Researcher: The surface this nanobody covers is a largely helical patch of hydrophobic side chains, with two acidic residues and an arginine among them. It belongs to Pancreas/duodenum homeobox protein 1, from Desulfovibrionales.

The target: MQAVFTPEVLEQIFPPERSHDFFEALYGDADDAAFDIQMGFAGANGEKVQFQFLLVQRPGKCLACNLTYGLPAVFSRHPVINIRKIVEEVADTLDLPASRLQWKLGQTEPRSHDLHAIPLTITIQPE

The starting nanobody: EVQLVESGGGVVQPGGSLRLSCAASGFPFKYFNFYWYRQAAGIERELIASIDKTGDTEYVDSVKGRFTISRDNSENTMYLQMNSLRAEDTGLYYCASEVFRPELGPIVPRIYWGQGTLVTVSS

Backbone model:
Amino acid sequence: MQAVFTPEVLEQIFPPERSHDFFEALYGDADDAAFDIQMGFAGANGEKVQFQFLLVQRPGKCLACNLTYGLPAVFSRHPVINIRKIVEEVADTLDLPASRLQWKLGQTEPRSHDLHAIPLTITIQPE
Amino acid sequence: EVQLVESGGGVVQPGGSLRLSCAASGFPFKYFNFYWYRQAAGIERELIASIDKTGDTEYVDSVKGRFTISRDNSENTMYLQMNSLRAEDTGLYYCASEVFRPELGPIVPRIYWGQGTLVTVSS
Repeated sequence: MQAVFTPEVLEQIFPPERSHDFFEALYGDADDAAFDIQMGFAGANGEKVQFQFLLVQRPGKCLACNLTYGLPAVFSRHPVINIRKIVEEVADTLDLPASRLQWKLGQTEPRSHDLHAIPLTITIQPE
Repeated sequence: EVQLVESGGGVVQPGGSLRLSCAASGFPFKYFNFYWYRQAAGIERELIASIDKTGDTEYVDSVKGRFTISRDNSENTMYLQMNSLRAEDTGLYYCASEVFRPELGPIVPRIYWGQGTLVTVSS
């Protein structure tokens, strides 16, 4: 799974433009954001594939000053994040129909003063 | 201030056509999904068509093939082209969008509605 979900593949699934567009939609100017959003691979075990959204503090900004704990609910429905499209692209990468994948967002996890994470668990359903 | 303003409603004969517009302001139009709802007398408001930010569309069965939702991001306007109109299409037509905004505290989704535009299909 790590050999499949390389940083290059994940950047194709969730490119930097998606992070920019999210903050442009939210604030009207992406330069007002305190962090960037990246997609990362966190591992796989059986039918579960673990991804995460990494909230990476921009230089000179304050990630901890932002209310990132509310973002999982926002990400689950936001048209720019578009979880449905992410899941479809993950399905394509795995050579599976998207209908076999279920997804769930976890709670925001502060990893450090400059890095928070939102877990994205994809579960492969039986046929 | 987020505002949605519908226009283009009117009286039309069965089999006729109308084009509804939904002009949006107060937030970046191109990043959000848009919806048309309609409400006939004595009935709850029903979703009839949707268009996502990428231009992908969905319709309820009763309007498939007759109605076309579209968007023009450069004009901040969504449209509903209604062809082959029937008496049962009579009602108040609303545009809507779910917009995510920073509030004091958390970012919250809010559904914004236009005032509605009346479509009457009668001979």

Modeller: The structures and binding effects here, however plausible, are computed and not measured. Numbering runs sequentially along each chain, with no antibody scheme. The binder's CDR1 lies mainly over target Ala25, CDR2 reaches target Pro79 and Val80, and CDR3 meets target residues including Leu26, Val74 and Arg77.

Researcher: In CDR1, Pro28 rests on target Ala25, and Tyr31 on target Asp21, Glu24, Ala25 and Val80. Does P28H+Y31L improve binding?

Modeller: No, predicted binding is far worse than for the starting design, which stays our reference, the best so far. The variant has no reliable bound pose. Leucine may be unable to replace the broad tyrosine ring, but either mutation could be responsible.

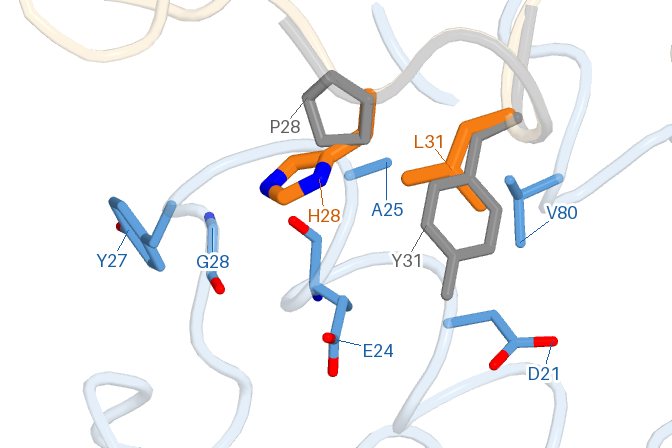
P28H+Y31L is overlaid on the reference pose near target Asp21, Glu24, Ala25 and Val80, with old side chains gray, new ones orange and target residues blue. Here and below, any dashes link polar atoms that lie close in one sampled model; the discussion ignores those that don't recur across predictions.

Researcher: Binder Phe32 touches target Ala25, while Ile107 in CDR3 sits against target Leu26 and Val74. Is F32I+I107N tolerated without loss of affinity?

Modeller: No, much of the predicted affinity is lost, and the binder cannot be placed with confidence. Polar asparagine probably suits those two hydrophobic residues poorly, though losing the ring at 32 may also matter.

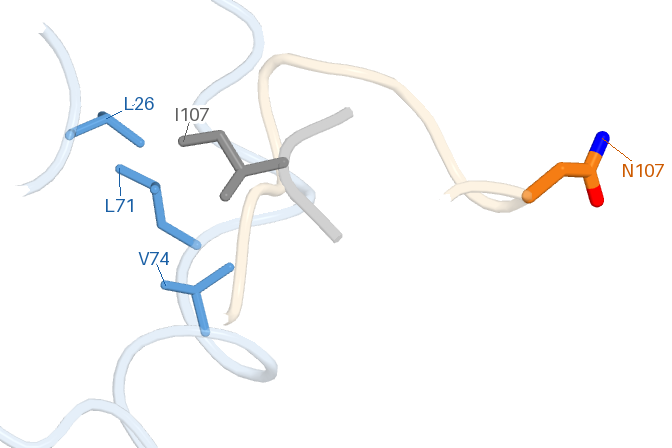
I107N is overlaid on the reference pose beside target Leu26, Leu71 and Val74.

Researcher: Staying with that Phe32 contact on target Ala25, is this binder improved by F32Y?

Modeller: It appears not; predicted binding is about the same, so the reference stands. Tyr32 keeps the contact and adds a hydrogen bond to the Ala25 backbone, which may only repay the cost of taking a hydroxyl out of water.

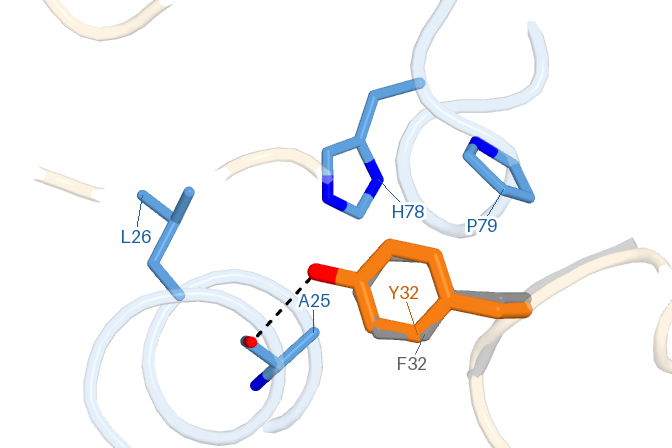
F32Y is shown with target Ala25, Leu26, His78 and Pro79.

Researcher: Binder Phe27 has no lasting target contact, whereas Tyr31 lies against the target's acidic pair, Asp21 and Glu24. True or false: F27S+Y31R would favor binding over the reference.

Modeller: False; it is predicted to disfavor binding heavily, with no dependable pose. A positive charge near acids looks attractive, but may not make up for the ring's packing. Removing Phe27 could also unsettle CDR1 from within.

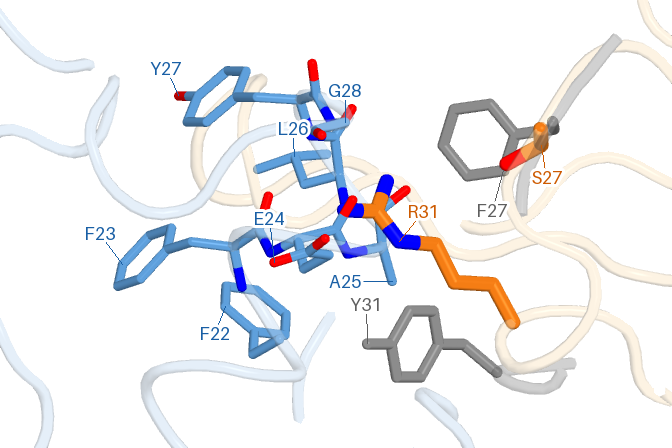
F27S+Y31R is overlaid on the reference pose along target Phe22 through Gly28.

Researcher: Binder Pro28 touches only target Ala25, and Pro106 in CDR3 grazes target Leu67. What does P28K+P106R do to affinity?

Modeller: It raises predicted affinity, and this variant becomes the reference. Lys28 reaches target Glu24, Ala25 and Gly28 and forms a salt bridge with Glu24, to which binder Tyr31 also gains a hydrogen bond. Arg106 still only grazes Leu67. The lysine is the likelier contributor, though neither mutation appears alone.

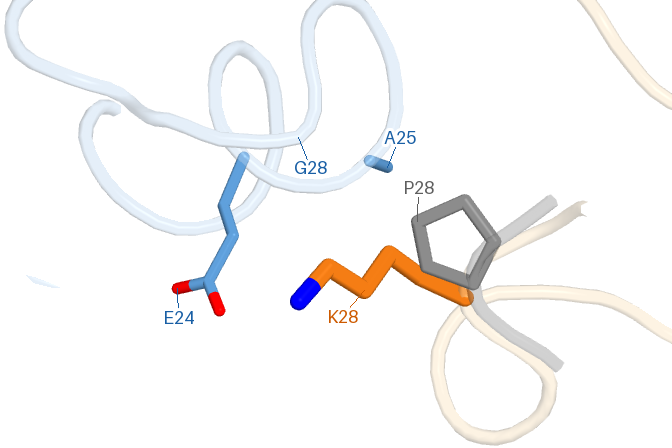
P28K is shown with target Glu24, Ala25 and Gly28.

Researcher: Binder Ile107 leans on target Leu26 and Val74, and Pro109 brushes target Arg77. How would I107V+P109Q change engagement with the target?

Modeller: It weakens the modelled engagement. Both new residues keep the same partners, so the contacts offer no clear explanation. Valine may fill the space less well, or losing proline may loosen CDR3.

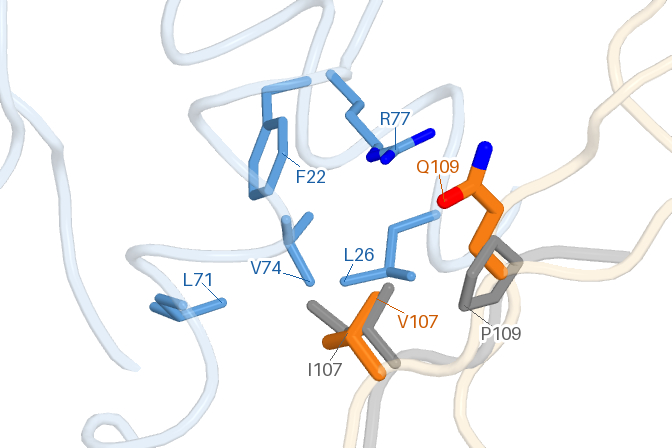
I107V+P109Q is shown with target Leu26, Val74 and Arg77.

Researcher: Binder Tyr31 now hydrogen-bonds to target Asp21 and Glu24, and Lys53 in CDR2 lies on target Pro79 and Val80. Does Y31K+K53T improve binding?

Modeller: No, it makes predicted binding far worse, and no trustworthy pose emerges. Lysine at 31 lacks the flat ring, and threonine at 53 may be too short to reach its partners. Either could account for the loss.

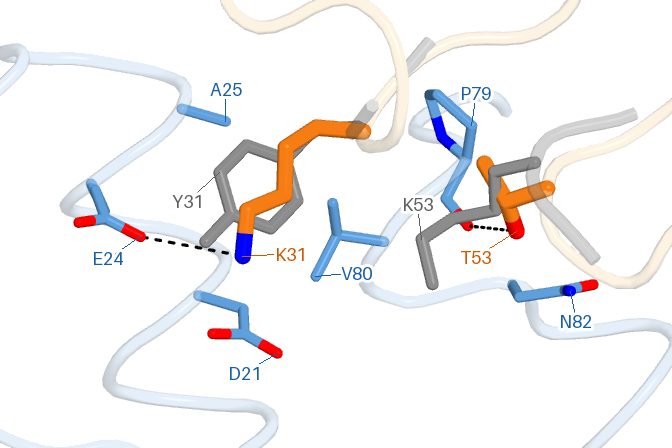
Y31K+K53T is shown with target Asp21, Glu24, Pro79 and Val80.

Researcher: Binder Glu98, in CDR3, forms a salt bridge with target Arg77. Is Y31K+E98Y, which replaces both it and that hydrogen-bonding tyrosine, tolerated without loss of affinity?

Modeller: No, computed affinity falls steeply, and the binder's placement is again uncertain. Neutral tyrosine cannot keep a salt bridge, but this variant shares Y31K with the previous one, so the separate cost of E98Y is unknown.

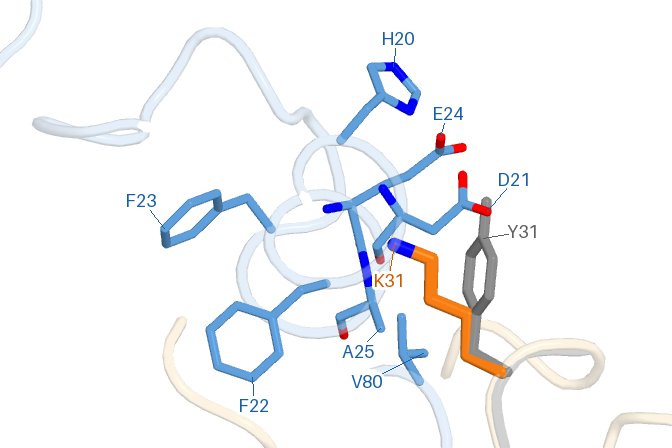
Y31K is overlaid on the reference pose near target Asp21, Glu24, Ala25 and Val80.

Researcher: In the current reference, binder Phe32 contacts target Ala25 and Pro79. Is this binder improved by F32Y?

Modeller: It appears so; predicted binding improves, and Tyr32 joins the reference. It rests on Ala25 and hydrogen-bonds to its backbone, while the Pro79 contact drops away. The same bond brings no gain in the starting design, so the benefit seems to depend on P28K+P106R. Perhaps Lys28 steadies CDR1 enough for the bond to pay off.

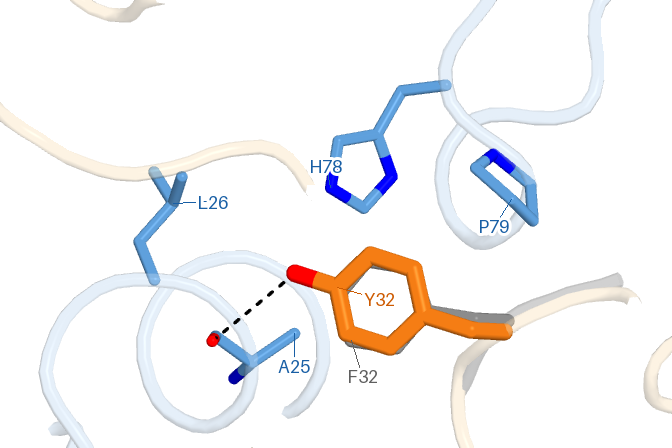
F32Y is shown beside target Ala25, Leu26, His78 and Pro79.

Researcher: Phe100 in CDR3 spans target Val74, Arg77, His78 and Pro79. True or false: F100V would favor binding over the reference.

Modeller: False; it is expected to disfavor binding. Val100 keeps Val74 and His78 but loses Arg77 and Pro79. As a lone mutation, it suggests that this site needs reach as well as hydrophobicity.

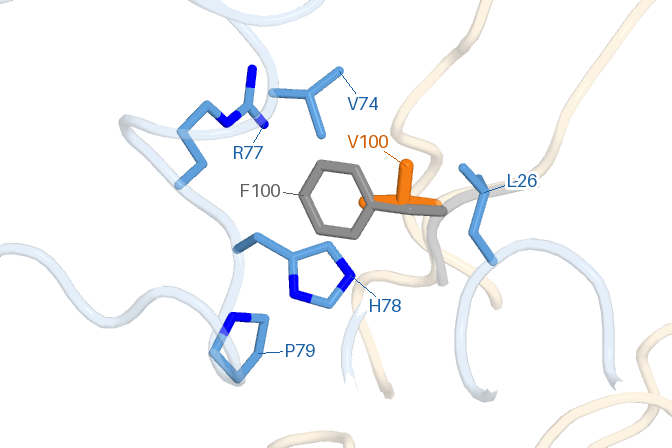
F100V is shown with target Val74, Arg77, His78 and Pro79.

Researcher: Neither Thr54 in CDR2 nor Leu104 in CDR3 touches the target consistently. What does T54G+L104G do to affinity?

Modeller: It raises computed affinity, and both glycines carry forward into the reference. Gly54 still has no stable contact and Gly104 just skims target Leu67, so contacts do not explain the gain. Glycine may let one or both loops turn with less strain.

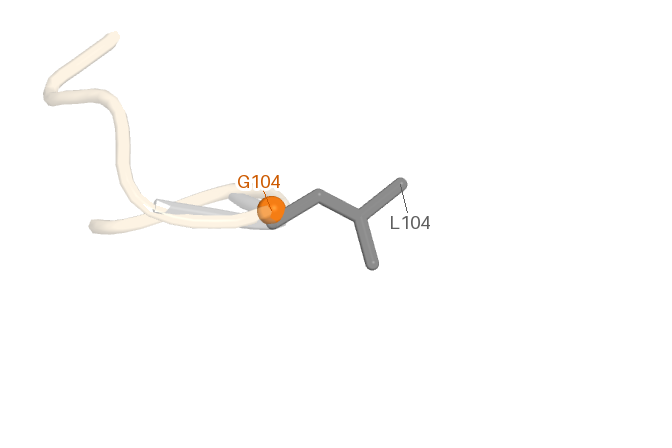
L104G is shown with no target residue close enough to draw.

Researcher: Asn33 in CDR1 sits against target Pro79, and Arg101 in CDR3 lightly brushes target Leu26. How would N33L+R101Y change engagement?

Modeller: It greatly weakens predicted engagement. Leu33 and Tyr101 make the same contacts as the residues they replace, leaving the drop unexplained and neither mutation singled out.

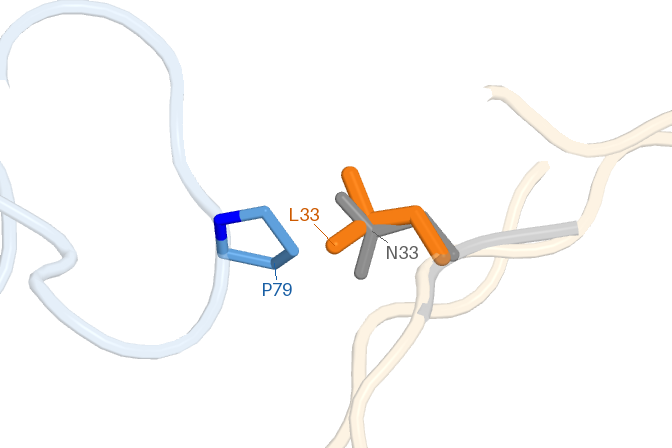
N33L is shown with target Pro79.

Researcher: Binder Tyr31 now hydrogen-bonds to target Asp21, and Tyr32 to the backbone of target Ala25. Does Y31F+Y32G improve binding?

Modeller: No, modelled binding is worse. Both hydrogen bonds vanish, and Gly32 leaves Ala25, making only a faint contact with target Pro79. Phe31 still covers target Asp21, Glu24, Ala25 and Val80. The loss is milder than in the variants with leucine, arginine or lysine at 31, which suggests that the ring matters, although the accompanying mutations differ.

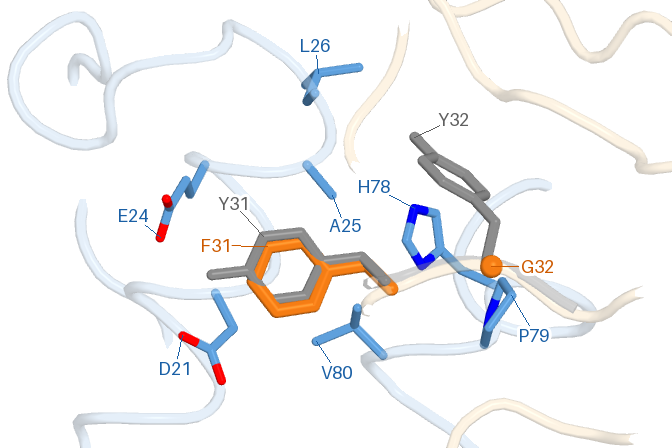
Y31F+Y32G is shown with target Asp21, Glu24, Ala25, Pro79 and Val80.

Researcher: Binder Glu98 pairs with target Arg77, which Phe100 also touches along with Val74, His78 and Pro79. Is E98Y+F100L tolerated without loss of affinity?

Modeller: No, predicted affinity drops sharply, with no convincing pose. Removing the salt bridge while shrinking its neighbor may release both holds on Arg77 at once.

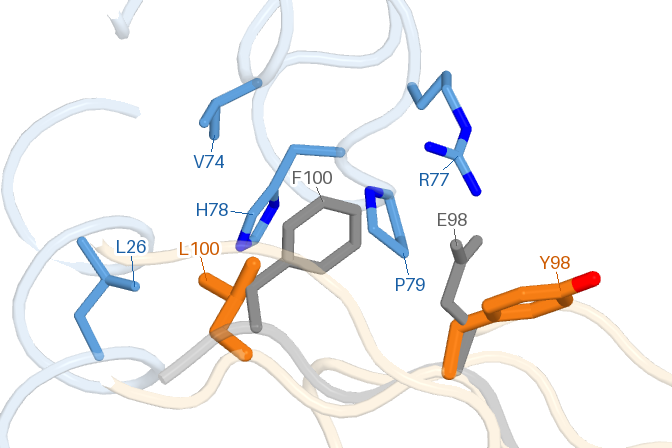
E98Y+F100L is overlaid on the reference pose near target Val74, Arg77, His78 and Pro79.

Researcher: Binder Lys28 has its salt bridge to target Glu24, and Phe100 its broad contact around target His78. Is this binder improved by K28L+F100L?

Modeller: It appears not; predicted binding worsens. Leu28 touches only Glu24, with no salt bridge, and Leu100, like valine, misses target Arg77 and Pro79. Binder Tyr32 picks up target His78 and Pro79, apparently too little to compensate. Since F100L does less harm in this pairing, E98Y probably contributes to the previous variant's larger loss.

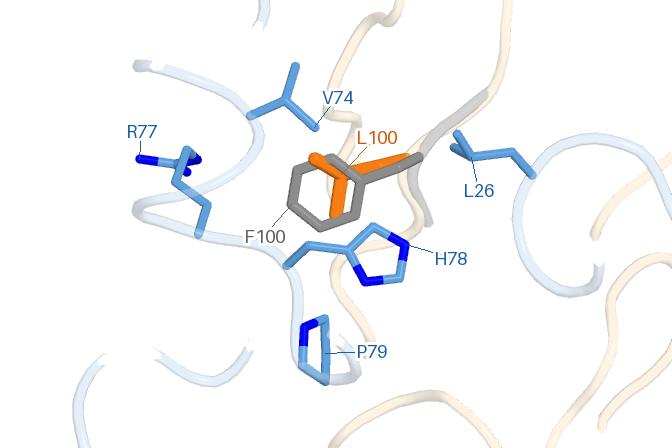
F100L is shown with target Val74, Arg77, His78 and Pro79.

Researcher: Binder Arg101 makes only glancing contact with target Leu26. True or false: R101Q would favor binding over the reference.

Modeller: False; predicted binding is essentially unaffected, and the reference keeps Arg101. Gln101 makes the same slight contact, suggesting that the charge contributes little here.

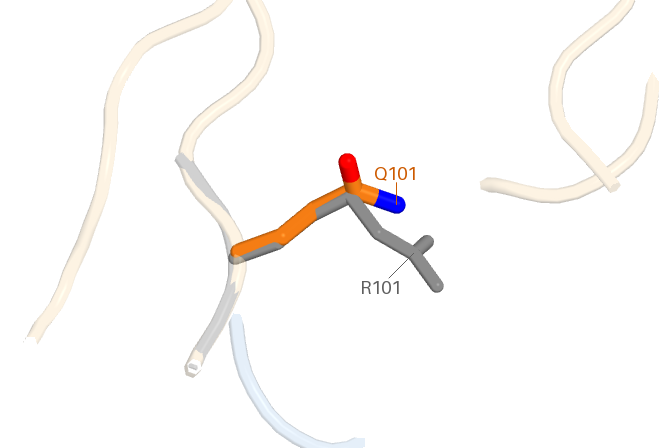
R101Q is shown with no target residue near enough to draw.

Researcher: Which design comes out best overall?

Modeller: The one carrying P28K+F32Y+T54G+L104G+P106R. It is predicted to bind far better than the start, with a confidently modelled interface.

Its sequence: EVQLVESGGGVVQPGGSLRLSCAASGFKFKYYNFYWYRQAAGIERELIASIDKGGDTEYVDSVKGRFTISRDNSENTMYLQMNSLRAEDTGLYYCASEVFRPEGGRIVPRIYWGQGTLVTVSS

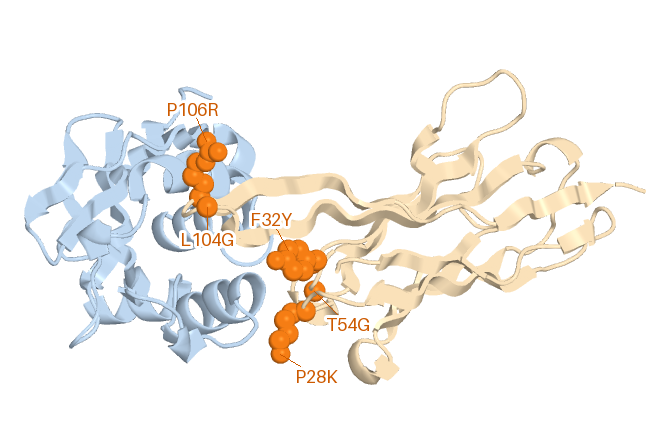
The whole final complex shows the target in pale blue and the binder in pale orange, with side chains that differ from the start as orange spheres.

Researcher: What does this target want from a binder?

Modeller: Along the target's acidic helix, the predictions favor a positive Lys28 to pair with Glu24, an aromatic Tyr31 that covers the surface and hydrogen-bonds to Asp21, and Tyr32 to reach the Ala25 backbone, at least once Lys28 and Arg106 are present.

Around target Val74 through Val80, they favor an acidic Glu98 facing Arg77, a large ring at binder position 100, and a hydrophobic Ile107 against target Leu26 and Val74. Binder Asn33 and Lys53 cover target Pro79, and Pro102, never varied, covers target Leu26 and Tyr27. Glycines at binder 54 and 104 are favored as a pair, despite making almost no contact.

They argue against shrinking Phe100 and, less directly because those mutations come in pairs, against losing the rings at 31 and 32, giving up either salt bridge, or making 107 smaller or polar. N33L+R101Y is also strongly disfavored, so keeping the same contacts does not guarantee keeping the predicted affinity.